# Mutational Analysis of a Three-Helix Minibinder Against an EF-Hand Protein from Planktothrix

The target was an EF-hand domain-containing protein from the cyanobacterium Planktothrix, possibly represented here by a single domain. EF-hands are helix-loop-helix motifs that typically bind calcium. All structures and binding outcomes described below were computed; none was measured.

Target sequence: MALTELQKRKFKVAFDSQDNDGSGVLTQKDFDALRAKMQAVFPVTKKLKALLENQWNALQSSIDSNKDGNVTIEEWYEYLDGIVHDEKRFEDYIQQTADSLLECLDTSKDKTISKAEYLKFSRAVGVEAGDANAAFEQLDKSGDGSISIDELKENIKDFYLTEDENAPGNWLFGKF

The starting design was a minibinder of 79 residues.

Starting design: SFLEDVMKFPERAKKNPDEAEKLLEEFIKKHVKTPEEYKELLDWIKIDAVLNSKDPEKRAKFLKLYAKAEKAFKEFLNQ

In silico complex, binder last:
């Protein structure tokens, strides 16, 4: 199966946010930089470290790329295409992503992500402050100033699967 | 709101590097009333020291600013 144009646009935004030097490839150094940015603001748990390493390793093993492990945009699309069209892989991917984001960002341990936590996360991964604010307003479907675990999972599913350009989940990683 | 003000502070300090410490002092006096607000201020300064400071000189200036804000927070807690 192929990705839709909306999926490609959103997945390219996620790719570009990790491509710190604009080289058009993702490297081990880019993933290490992401970990360092997260550790500057949030406690990086064993679970989050394992998730990031597993995702990077899974990406590496699913791609017939060079030994240096560089990931092109085409390989990125192929990897995500495999995930979103495999029901079991997708369910596991969503669950692990939601659990890890909540464990990292829910510093108050109330099973929600506050606006402040989201904006700090977004800024740490390179989303401009105004874009991060606009994204939060979309993701906070209830309008109560926080994102519940249920809202988070729904937004993650929409980010990866929706064909509706107006779905709030499209904003998960900022302007798309 | 405090969140809107604090998330913009690092950019103001970056644009006015010679005045950054003065701007920090003014920001604290005007906006920072609680331990939670101090913690937020510290976080936002650190993000710029890590995320936006590709220039070692600018990074060092933000680390100094962080240390100044941290000292102000410790003094606040001892009142």
């Amino acid at each position: 199966m192929a990705l839709t144009e909306l999926q490609k646009r959103k997945f390219k935004v996620a790719f570009d946010s990790q491509d710190n030097d604009g080289s058009g490839v993702l490297t081990q150094k880019d993933f290490d930089a992401l970990r360092a940015k997260m550790q500057a603001v949030f406690p990086v748990t064993k679970k989050l470290k394992a998730l990031l390493e597993n995702q990077w390793n899974a990406l590496q093993s699913s791609i017939d790329s060079n030994k240096d492990g560089n990931v092109t945009i085409e390989e990125w699309y192929e990897y995500l295409d495999g995930i979103v069209h495999d029901e079991k892989r997708f369910e596991d991917y969503i669950q692990q992503t939601a659990d890890s984001l909540l464990e990292c960002l829910d510093t108050s341990k109330d099973k929600t992500i506050s606006k402040a936590e989201y904006l700090k996360f977004s800024r740490a991964v390179g989303v401009e402050a105004g874009d991060a604010n606009a994204a939060f307003e979309q993701l906070d479907k209830s309008g109560d100033g926080s994102i519940s675990i249920d809202e988070l999972k729904e937004n993650i599913k929409d980010f990866y699967l929706t064909e509706d350009e107006n779905a709030p989940g499209n904003w998960l990683f900022g302007k798309f | 709101s405090f969140l809107e003000d604090v998330m913009k502070f690092p950019e103001r300090a970056k644009k006015n590097p010679d005045e950054a410490e003065k701007l920090l002092e003014e920001f604290i006096k005007k906006h920072v009333k609680t331990p939670e607000e101090y913690k937020e201020l510290l976080d936002w300064i650190k993000i710029d020291a890590v995320l936006n400071s590709k220039d070692p000189e600018k990074r060092a200036k933000f680390l100094k600013l962080y240390a100044k804000a941290e000292k102000a927070f410790k003094e606040f807690l001892n009142q």

In the predicted complex, the binder laid its first and third helices against the target. From helix 1, Leu3 rested against target residues Lys115, Ala116 and Leu119, while Met7 touched target Ala129. Helix 3 supplied the rest. Its Glu40 and Asp43 formed salt bridges with target Lys120, and its Trp44 covered target Leu119, Lys120 and Arg123. Further along, Lys46 hydrogen-bonded to the backbone of target Ala40, and Ile47, Val50 and Leu51 made largely nonpolar contacts around target Lys37, Ala40, Val41, Lys120, Arg123 and Ala124. The surface facing the binder was therefore a mixture of small or greasy residues and positively charged ones. Each candidate below was built on the baseline, meaning the best design found up to that point.

## 1. Candidate 1: Lys46 to Gly

This mutation replaced a long, charged side chain on helix 3 with none at all. The candidate was a poorer predicted binder than the starting design, which remained the baseline. Lys46 had hydrogen-bonded to the backbone of target Ala40 and rested against that residue. With Gly46, the prediction did not settle on a reliable placement, so no new contacts can be read. A likely reason is that glycine has no side chain with which to replace either interaction.

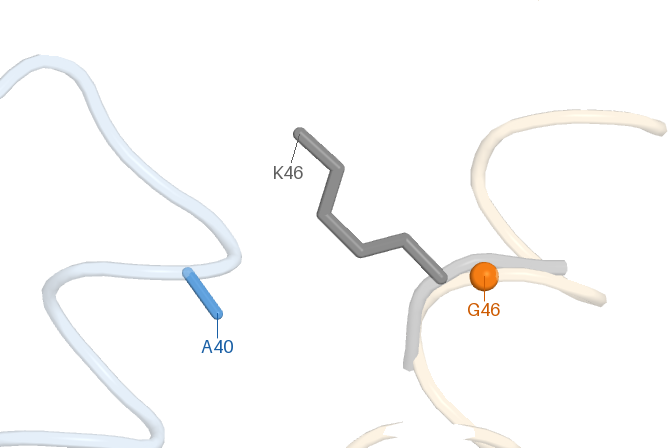
Close-up of Lys46 to Gly, with the old side chain in gray, the new residue in orange and target residue Ala40 in blue. Here and below, any dashes link polar atoms that lie close in one sampled model; the description keeps to bonds found in a majority of the models.

## 2. Candidate 2: Asp48 to Glu

On helix 3, Asp48 was lengthened by one methylene group with its negative charge kept. Predicted binding was improved, and Glu48 was carried into the new baseline. Asp48 had made only marginal contact with target Arg123, whereas Glu48 formed a salt bridge with it. The extra length probably allowed the acid to engage the arginine's positive charge more fully.

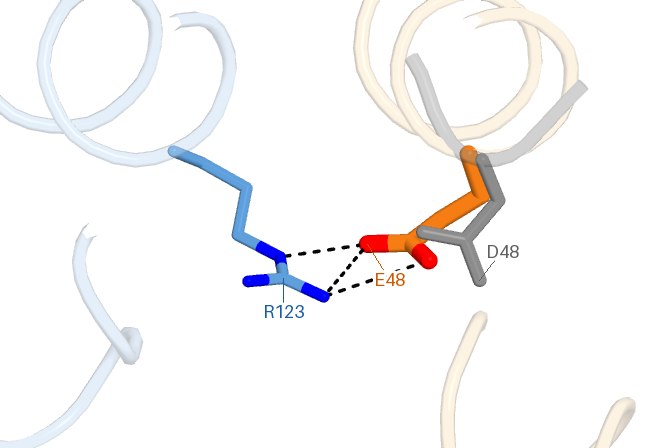
Close-up of Asp48 to Glu, with target residue Arg123 drawn.

## 3. Candidate 3: Trp44 to Leu

Here the large aromatic residue near the middle of helix 3 was exchanged for a smaller aliphatic one. Predicted binding was reduced, and the baseline kept Trp44. The tryptophan had spread over target Leu119, Lys120 and Arg123; Leu44 kept only a slight contact with Arg123. The neighboring salt bridge between binder Glu40 and target Lys120 was also lost. Leucine was probably too small to cover the same patch.

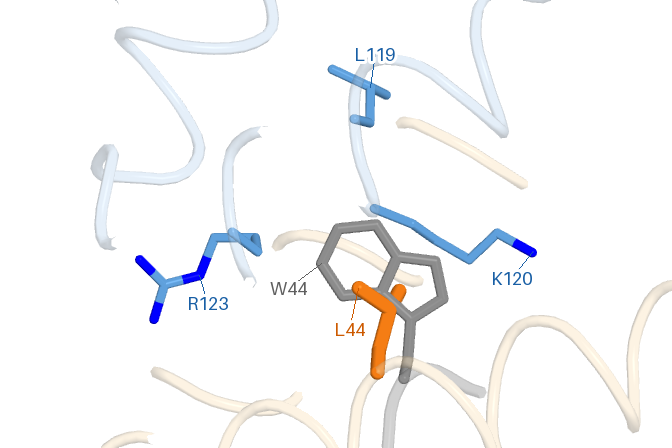
Close-up of Trp44 to Leu, with target residues Leu119, Lys120 and Arg123 drawn.

## 4. Candidate 4: Glu40 to Gln and Glu48 to Asp

Two acidic positions on helix 3 were changed together: Glu40 lost its charge, and Glu48 returned to the shorter aspartate. The pair made a poorer predicted binder, so neither mutation was kept. Glu40 had formed a salt bridge with target Lys120, and Gln40 held no steady contact with the target. Asp48 still reached Arg123 in a salt bridge in this model. Asp48 alone would simply restore the starting sequence, already ranked below the baseline, so the reversal plausibly contributed. The share due to Gln40 cannot be separated, although a neutral side chain cannot form a salt bridge with lysine.

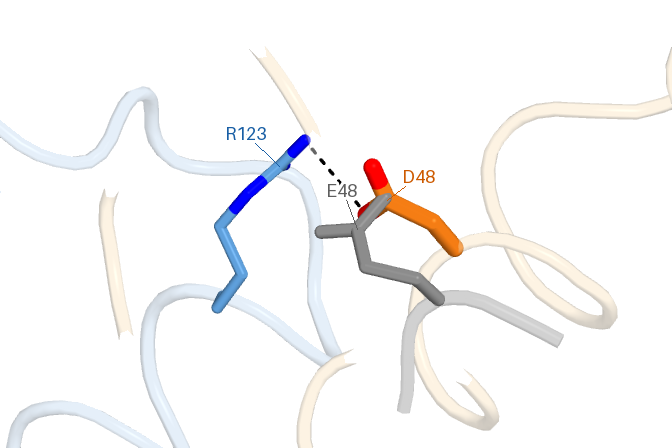
Close-up of the Glu48 to Asp mutation, with target residue Arg123 drawn.

## 5. Candidate 5: Leu51 to Tyr

Near the end of helix 3, Leu51 gave way to a larger aromatic residue bearing a hydroxyl group. The result was a poorer predicted binder, and Leu51 stayed in the baseline. In that baseline, Leu51 rested against target Arg123. Tyr51 kept this contact, added one with Gly126 and gained a hydrogen bond to target Glu128. On contacts alone it should have looked at least as good, so they do not explain the loss.

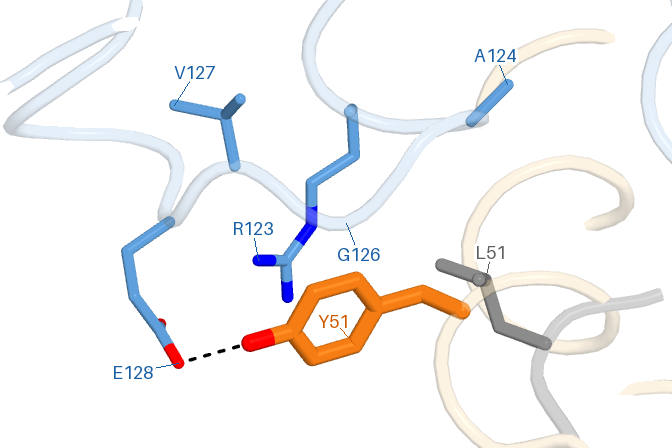
Close-up of Leu51 to Tyr, with target residues Arg123, Ala124, Gly126, Val127 and Glu128 drawn.

## 6. Candidate 6: Ile47 to Phe

This mutation placed an aromatic ring where helix 3 had carried a compact, branched side chain. Predicted binding was reduced relative to the baseline, which retained Ile47. Phe47 still touched target Val41, Lys120 and Arg123 but lost Ala124. Elsewhere, binder Glu4 gained a hydrogen bond and packing with target Asn133, and Met7 reached Arg123. Against these gains, Asp43 no longer packed on Lys120, Lys46 lost its hydrogen bond to the Ala40 backbone, and Val50 came away from Lys37. The bulkier ring may have disturbed the fit of helix 3.

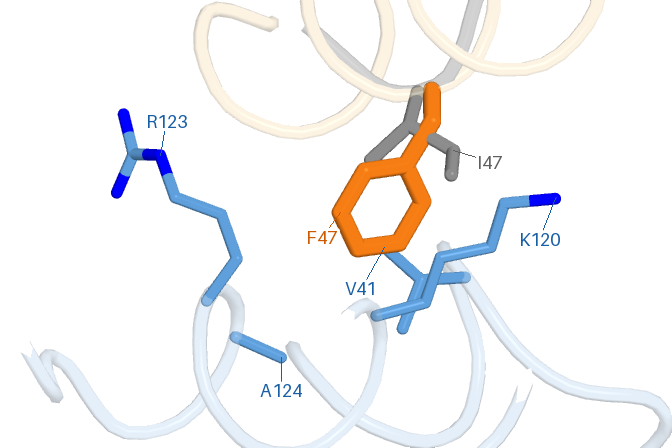
Close-up of Ile47 to Phe, with the old binder laid onto the new pose and target residues Val41, Lys120, Arg123 and Ala124 drawn.

## 7. Candidate 7: Leu3 to Tyr

At the start of helix 1, Leu3 was replaced by tyrosine. The candidate was a poorer predicted binder, and the baseline was unchanged. Leu3 had nestled among target Lys115, Ala116 and Leu119, but Tyr3 retained only Ala116. The larger, more polar side chain apparently suited this small nonpolar site less well.

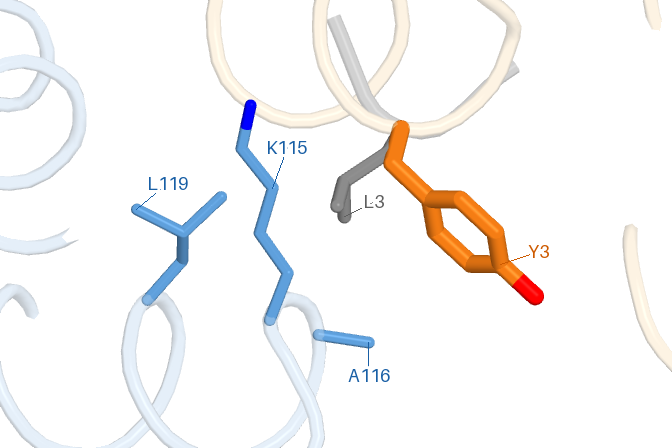
Close-up of Leu3 to Tyr, with target residues Lys115, Ala116 and Leu119 drawn.

## 8. Candidate 8: Lys46 to Ser

Position 46 was revisited with a short, neutral, polar residue. Predicted binding was again below that of the baseline, and Lys46 was retained. Ser46 held no steady contact with the target, so both the hydrogen bond to the Ala40 backbone and the packing on Ala40 disappeared. The binder also shifted on the surface. Glu4, Met7 and Lys8 gained contacts with target Asn133, Arg123 and Ala129 respectively, while Asp43, Ile47 and Val50 lost packing on Lys120, Arg123 and Lys37. Serine, like glycine, was probably too short to do the work of lysine here.

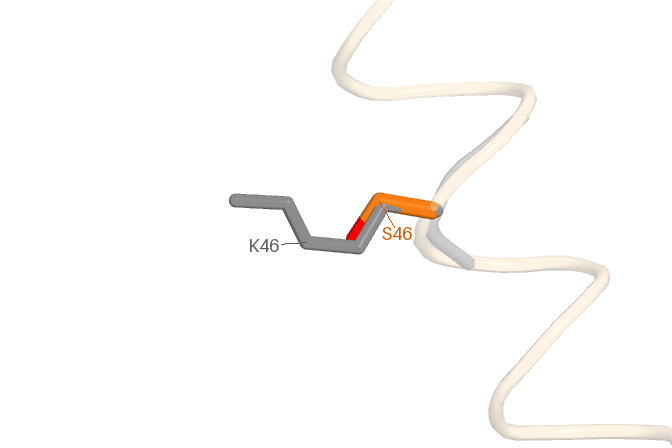
Close-up of Lys46 to Ser, with the old binder laid onto the new pose and no target residue close enough to be drawn.

## 9. Candidate 9: Glu37 to Asp and Val50 to Arg

Both mutations lay on helix 3: one shortened an acid, and the other replaced a nonpolar residue with a long, positively charged one. Together they gave a far better predicted binder, and both entered the new baseline. Residue 37 had no steady target contact before or after. Val50 had packed on target Lys37 and Ala40; Arg50 kept Ala40 and added a hydrogen bond to its backbone.

The pose shifted as well. Glu4, Met7 and Lys8 gained contacts with target Asn133, Arg123 and Ala129, while Asp43 lost packing on Lys120, Ile47 lost Arg123, and Lys46 gave up its hydrogen bond to the Ala40 backbone. Arg50 may thus have taken over the polar role of Lys46. Its contacts make it the likelier contributor, but neither mutation was tested alone.

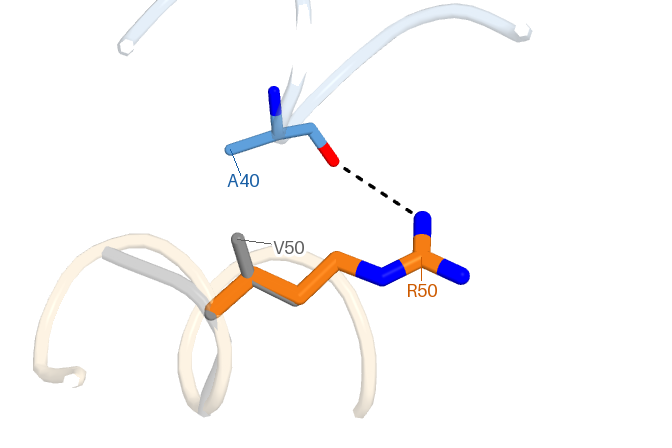
Close-up of the Val50 to Arg mutation, with the old binder laid onto the new pose and target residue Ala40 drawn.

## 10. Candidate 10: Glu4 to Asn

On helix 1, acidic Glu4 was changed to a shorter, neutral amide. This was a poorer predicted binder than the new baseline, which kept Glu4. Glu4 had rested against target Ala129 and Asn133. Asn4 stayed on Asn133 and gained a hydrogen bond to it, but lost Ala129. Its shorter reach may explain the lost contact, and the added hydrogen bond evidently did not compensate in the prediction.

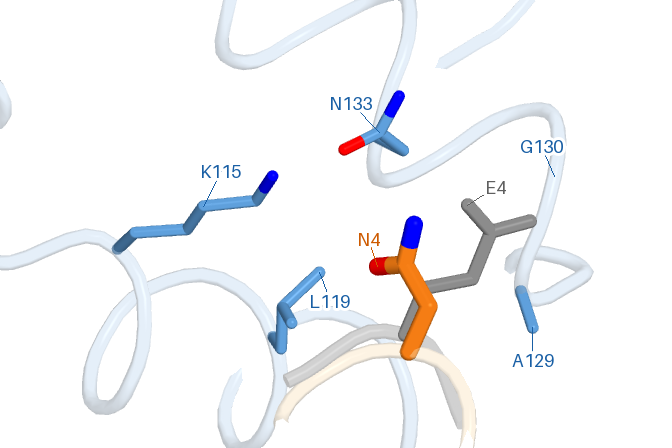
Close-up of Glu4 to Asn, with target residues Lys115, Leu119, Ala129, Gly130 and Asn133 drawn.

## 11. Candidate 11: Glu40 to Lys

This mutation reversed the charge at position 40 of helix 3. The candidate was a far poorer predicted binder, and Glu40 remained in place. Glu40 had formed a salt bridge with target Lys120. With Lys40, no dependable placement of the binder emerged, so the variant's contacts cannot be interpreted. Repulsion between two positively charged lysines is the probable cause.

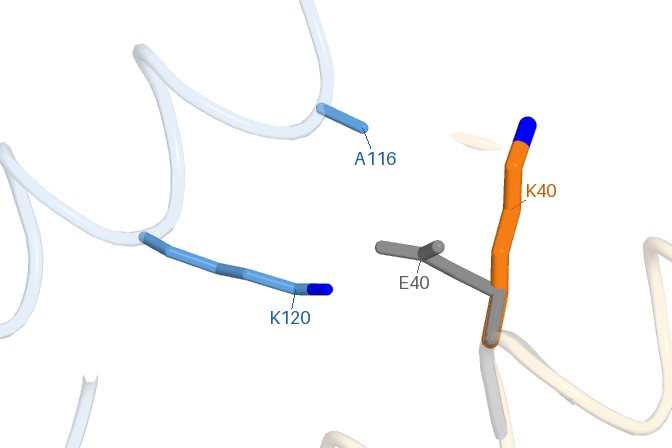
Close-up of Glu40 to Lys, with the variant laid onto the earlier design's pose and target residues Ala116 and Lys120 drawn.

## 12. Candidate 12: Met7 to Thr

Met7, a long, flexible, nonpolar residue on helix 1, was replaced by the smaller and more polar threonine. Predicted binding was reduced, and the baseline stood. Met7 had touched target Leu119, Arg123 and Ala129, of which Thr7 kept only Leu119. The neighboring Lys8 also lost its contact with Ala129. Threonine was probably too short to span the site.

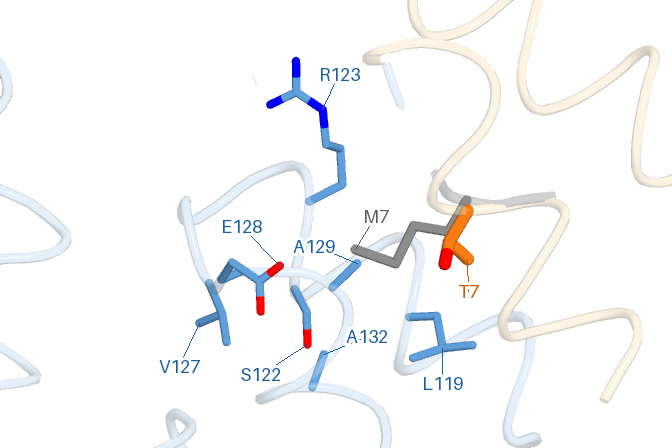
Close-up of Met7 to Thr, with target residues Leu119, Ser122, Arg123, Val127, Glu128, Ala129 and Ala132 drawn.

## 13. Candidate 13: Leu3 to Trp

Position 3 was tested again, this time with the largest aromatic residue. It too was a poorer predicted binder, leaving Leu3 in the baseline. Trp3 kept the contacts with target Lys115 and Ala116 and added Leu119. Met7 gained Ala132, while Glu4 lost Asn133. More packing at position 3 itself did not help, and the contacts offer no clear explanation beyond the possible cost of fitting so bulky a group.

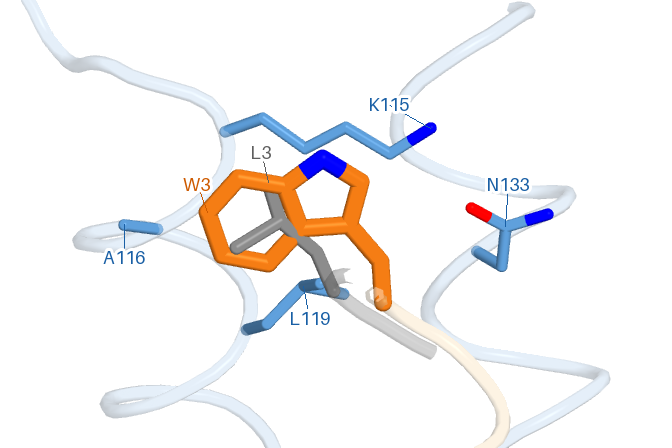
Close-up of Leu3 to Trp, with target residues Lys115, Ala116, Leu119 and Asn133 drawn.

## 14. Candidate 14: Leu51 to Ala

Leu51 was cut back to a single methyl group. The truncation gave a far poorer predicted binder, so the leucine stayed. In the baseline, Leu51 packed on target Lys37, Ala40 and Arg123. The model with Ala51 did not yield a trustworthy pose, and no replacement contacts can be described. Loss of nonpolar bulk is the simplest explanation.

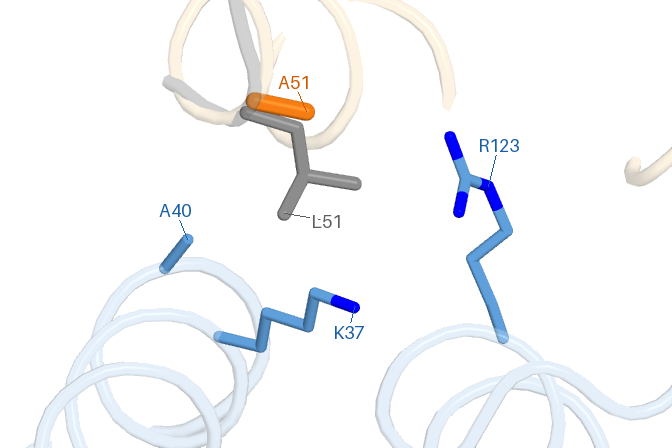
Close-up of Leu51 to Ala, with the variant laid onto the earlier design's pose and target residues Lys37, Ala40 and Arg123 drawn.

## 15. Candidate 15: Ile47 to Leu and Leu51 to Ile

These two helix 3 mutations rearranged aliphatic side chains without changing their overall size or polarity. The pair was a poorer predicted binder than the baseline, and neither was adopted. Leu47 kept target Val41 and Lys120 and gained Arg123. Ile51 kept Arg123 and gained Ala124, but lost Lys37 and Ala40. Elsewhere, Glu11 formed a new salt bridge with Arg123, while Met7 lost its contact with Arg123 and Arg50 its hydrogen bond to the Ala40 backbone. The change in side-chain shape may have upset the packing, but the two effects cannot be separated.

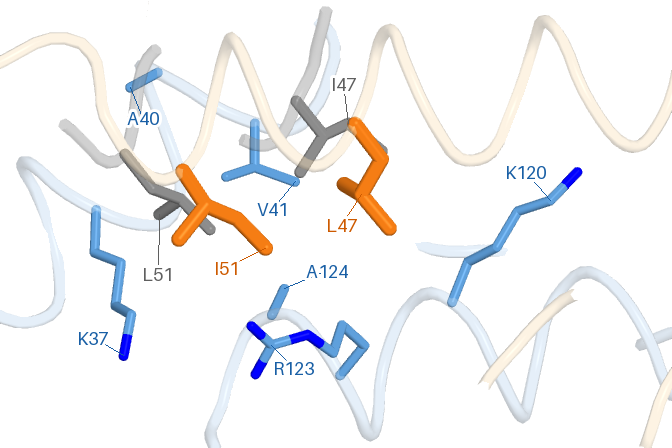
Close-up of Ile47 to Leu and Leu51 to Ile, with target residues Lys37, Ala40, Val41, Lys120, Arg123 and Ala124 drawn.

## The Final Design

The final design was the baseline established by candidate 9. It differed from the starting design by Glu37 to Asp, Asp48 to Glu and Val50 to Arg, and was a far better predicted binder, with a confidently predicted interface.

Final design: SFLEDVMKFPERAKKNPDEAEKLLEEFIKKHVKTPEDYKELLDWIKIEARLNSKDPEKRAKFLKLYAKAEKAFKEFLNQ

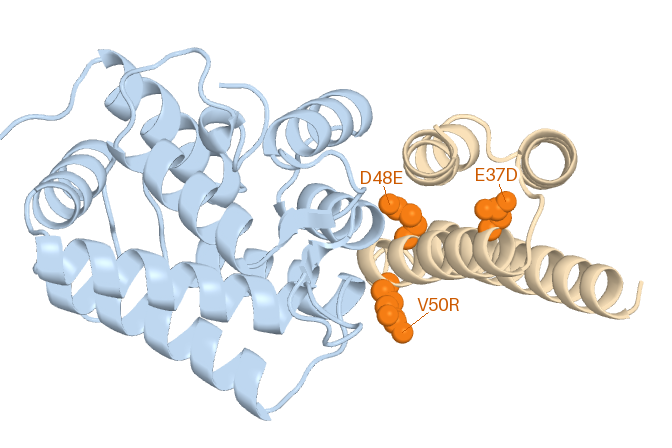
The whole final complex, with the target in pale blue, the binder in pale orange and the side chains that differ from the starting design shown as orange spheres.

## What This Target Wants from a Binder

The predictions favored a binder that combined nonpolar packing with well-placed acids. On helix 1, position 3 favored leucine over both tyrosine and tryptophan, and position 7 favored the long, nonpolar methionine over threonine. Glutamate was preferred to asparagine at position 4.

On helix 3, acids suited the positive charges of target Lys120 and Arg123. Position 40 called for a negative charge: lysine there was strongly disfavored, while the case against glutamine rests on a paired change. Glutamate was better than aspartate at position 48. Asp43 also bridged to Lys120 but was never varied.

Trp44 provided broad cover that leucine did not match. Ile47 was preferred to phenylalanine, and Leu51 to tyrosine and, by a wide margin, alanine; the leucine and isoleucine swap at these positions was tested only as a pair. Near target Ala40, a long side chain able to hydrogen-bond to the backbone appeared useful. Arg50 filled that role in the final design, though its benefit was never separated from that of Asp37. Lys46 outperformed glycine and serine, but only before Arg50 was present.

The predictions thus advised against positive charge facing Lys120, truncation of the packing residues, and added bulk at positions 3, 47 and 51, even where it brought extra contacts. One possible liability remained untested: binder Lys14 lay close to target Arg123, which carries the same charge.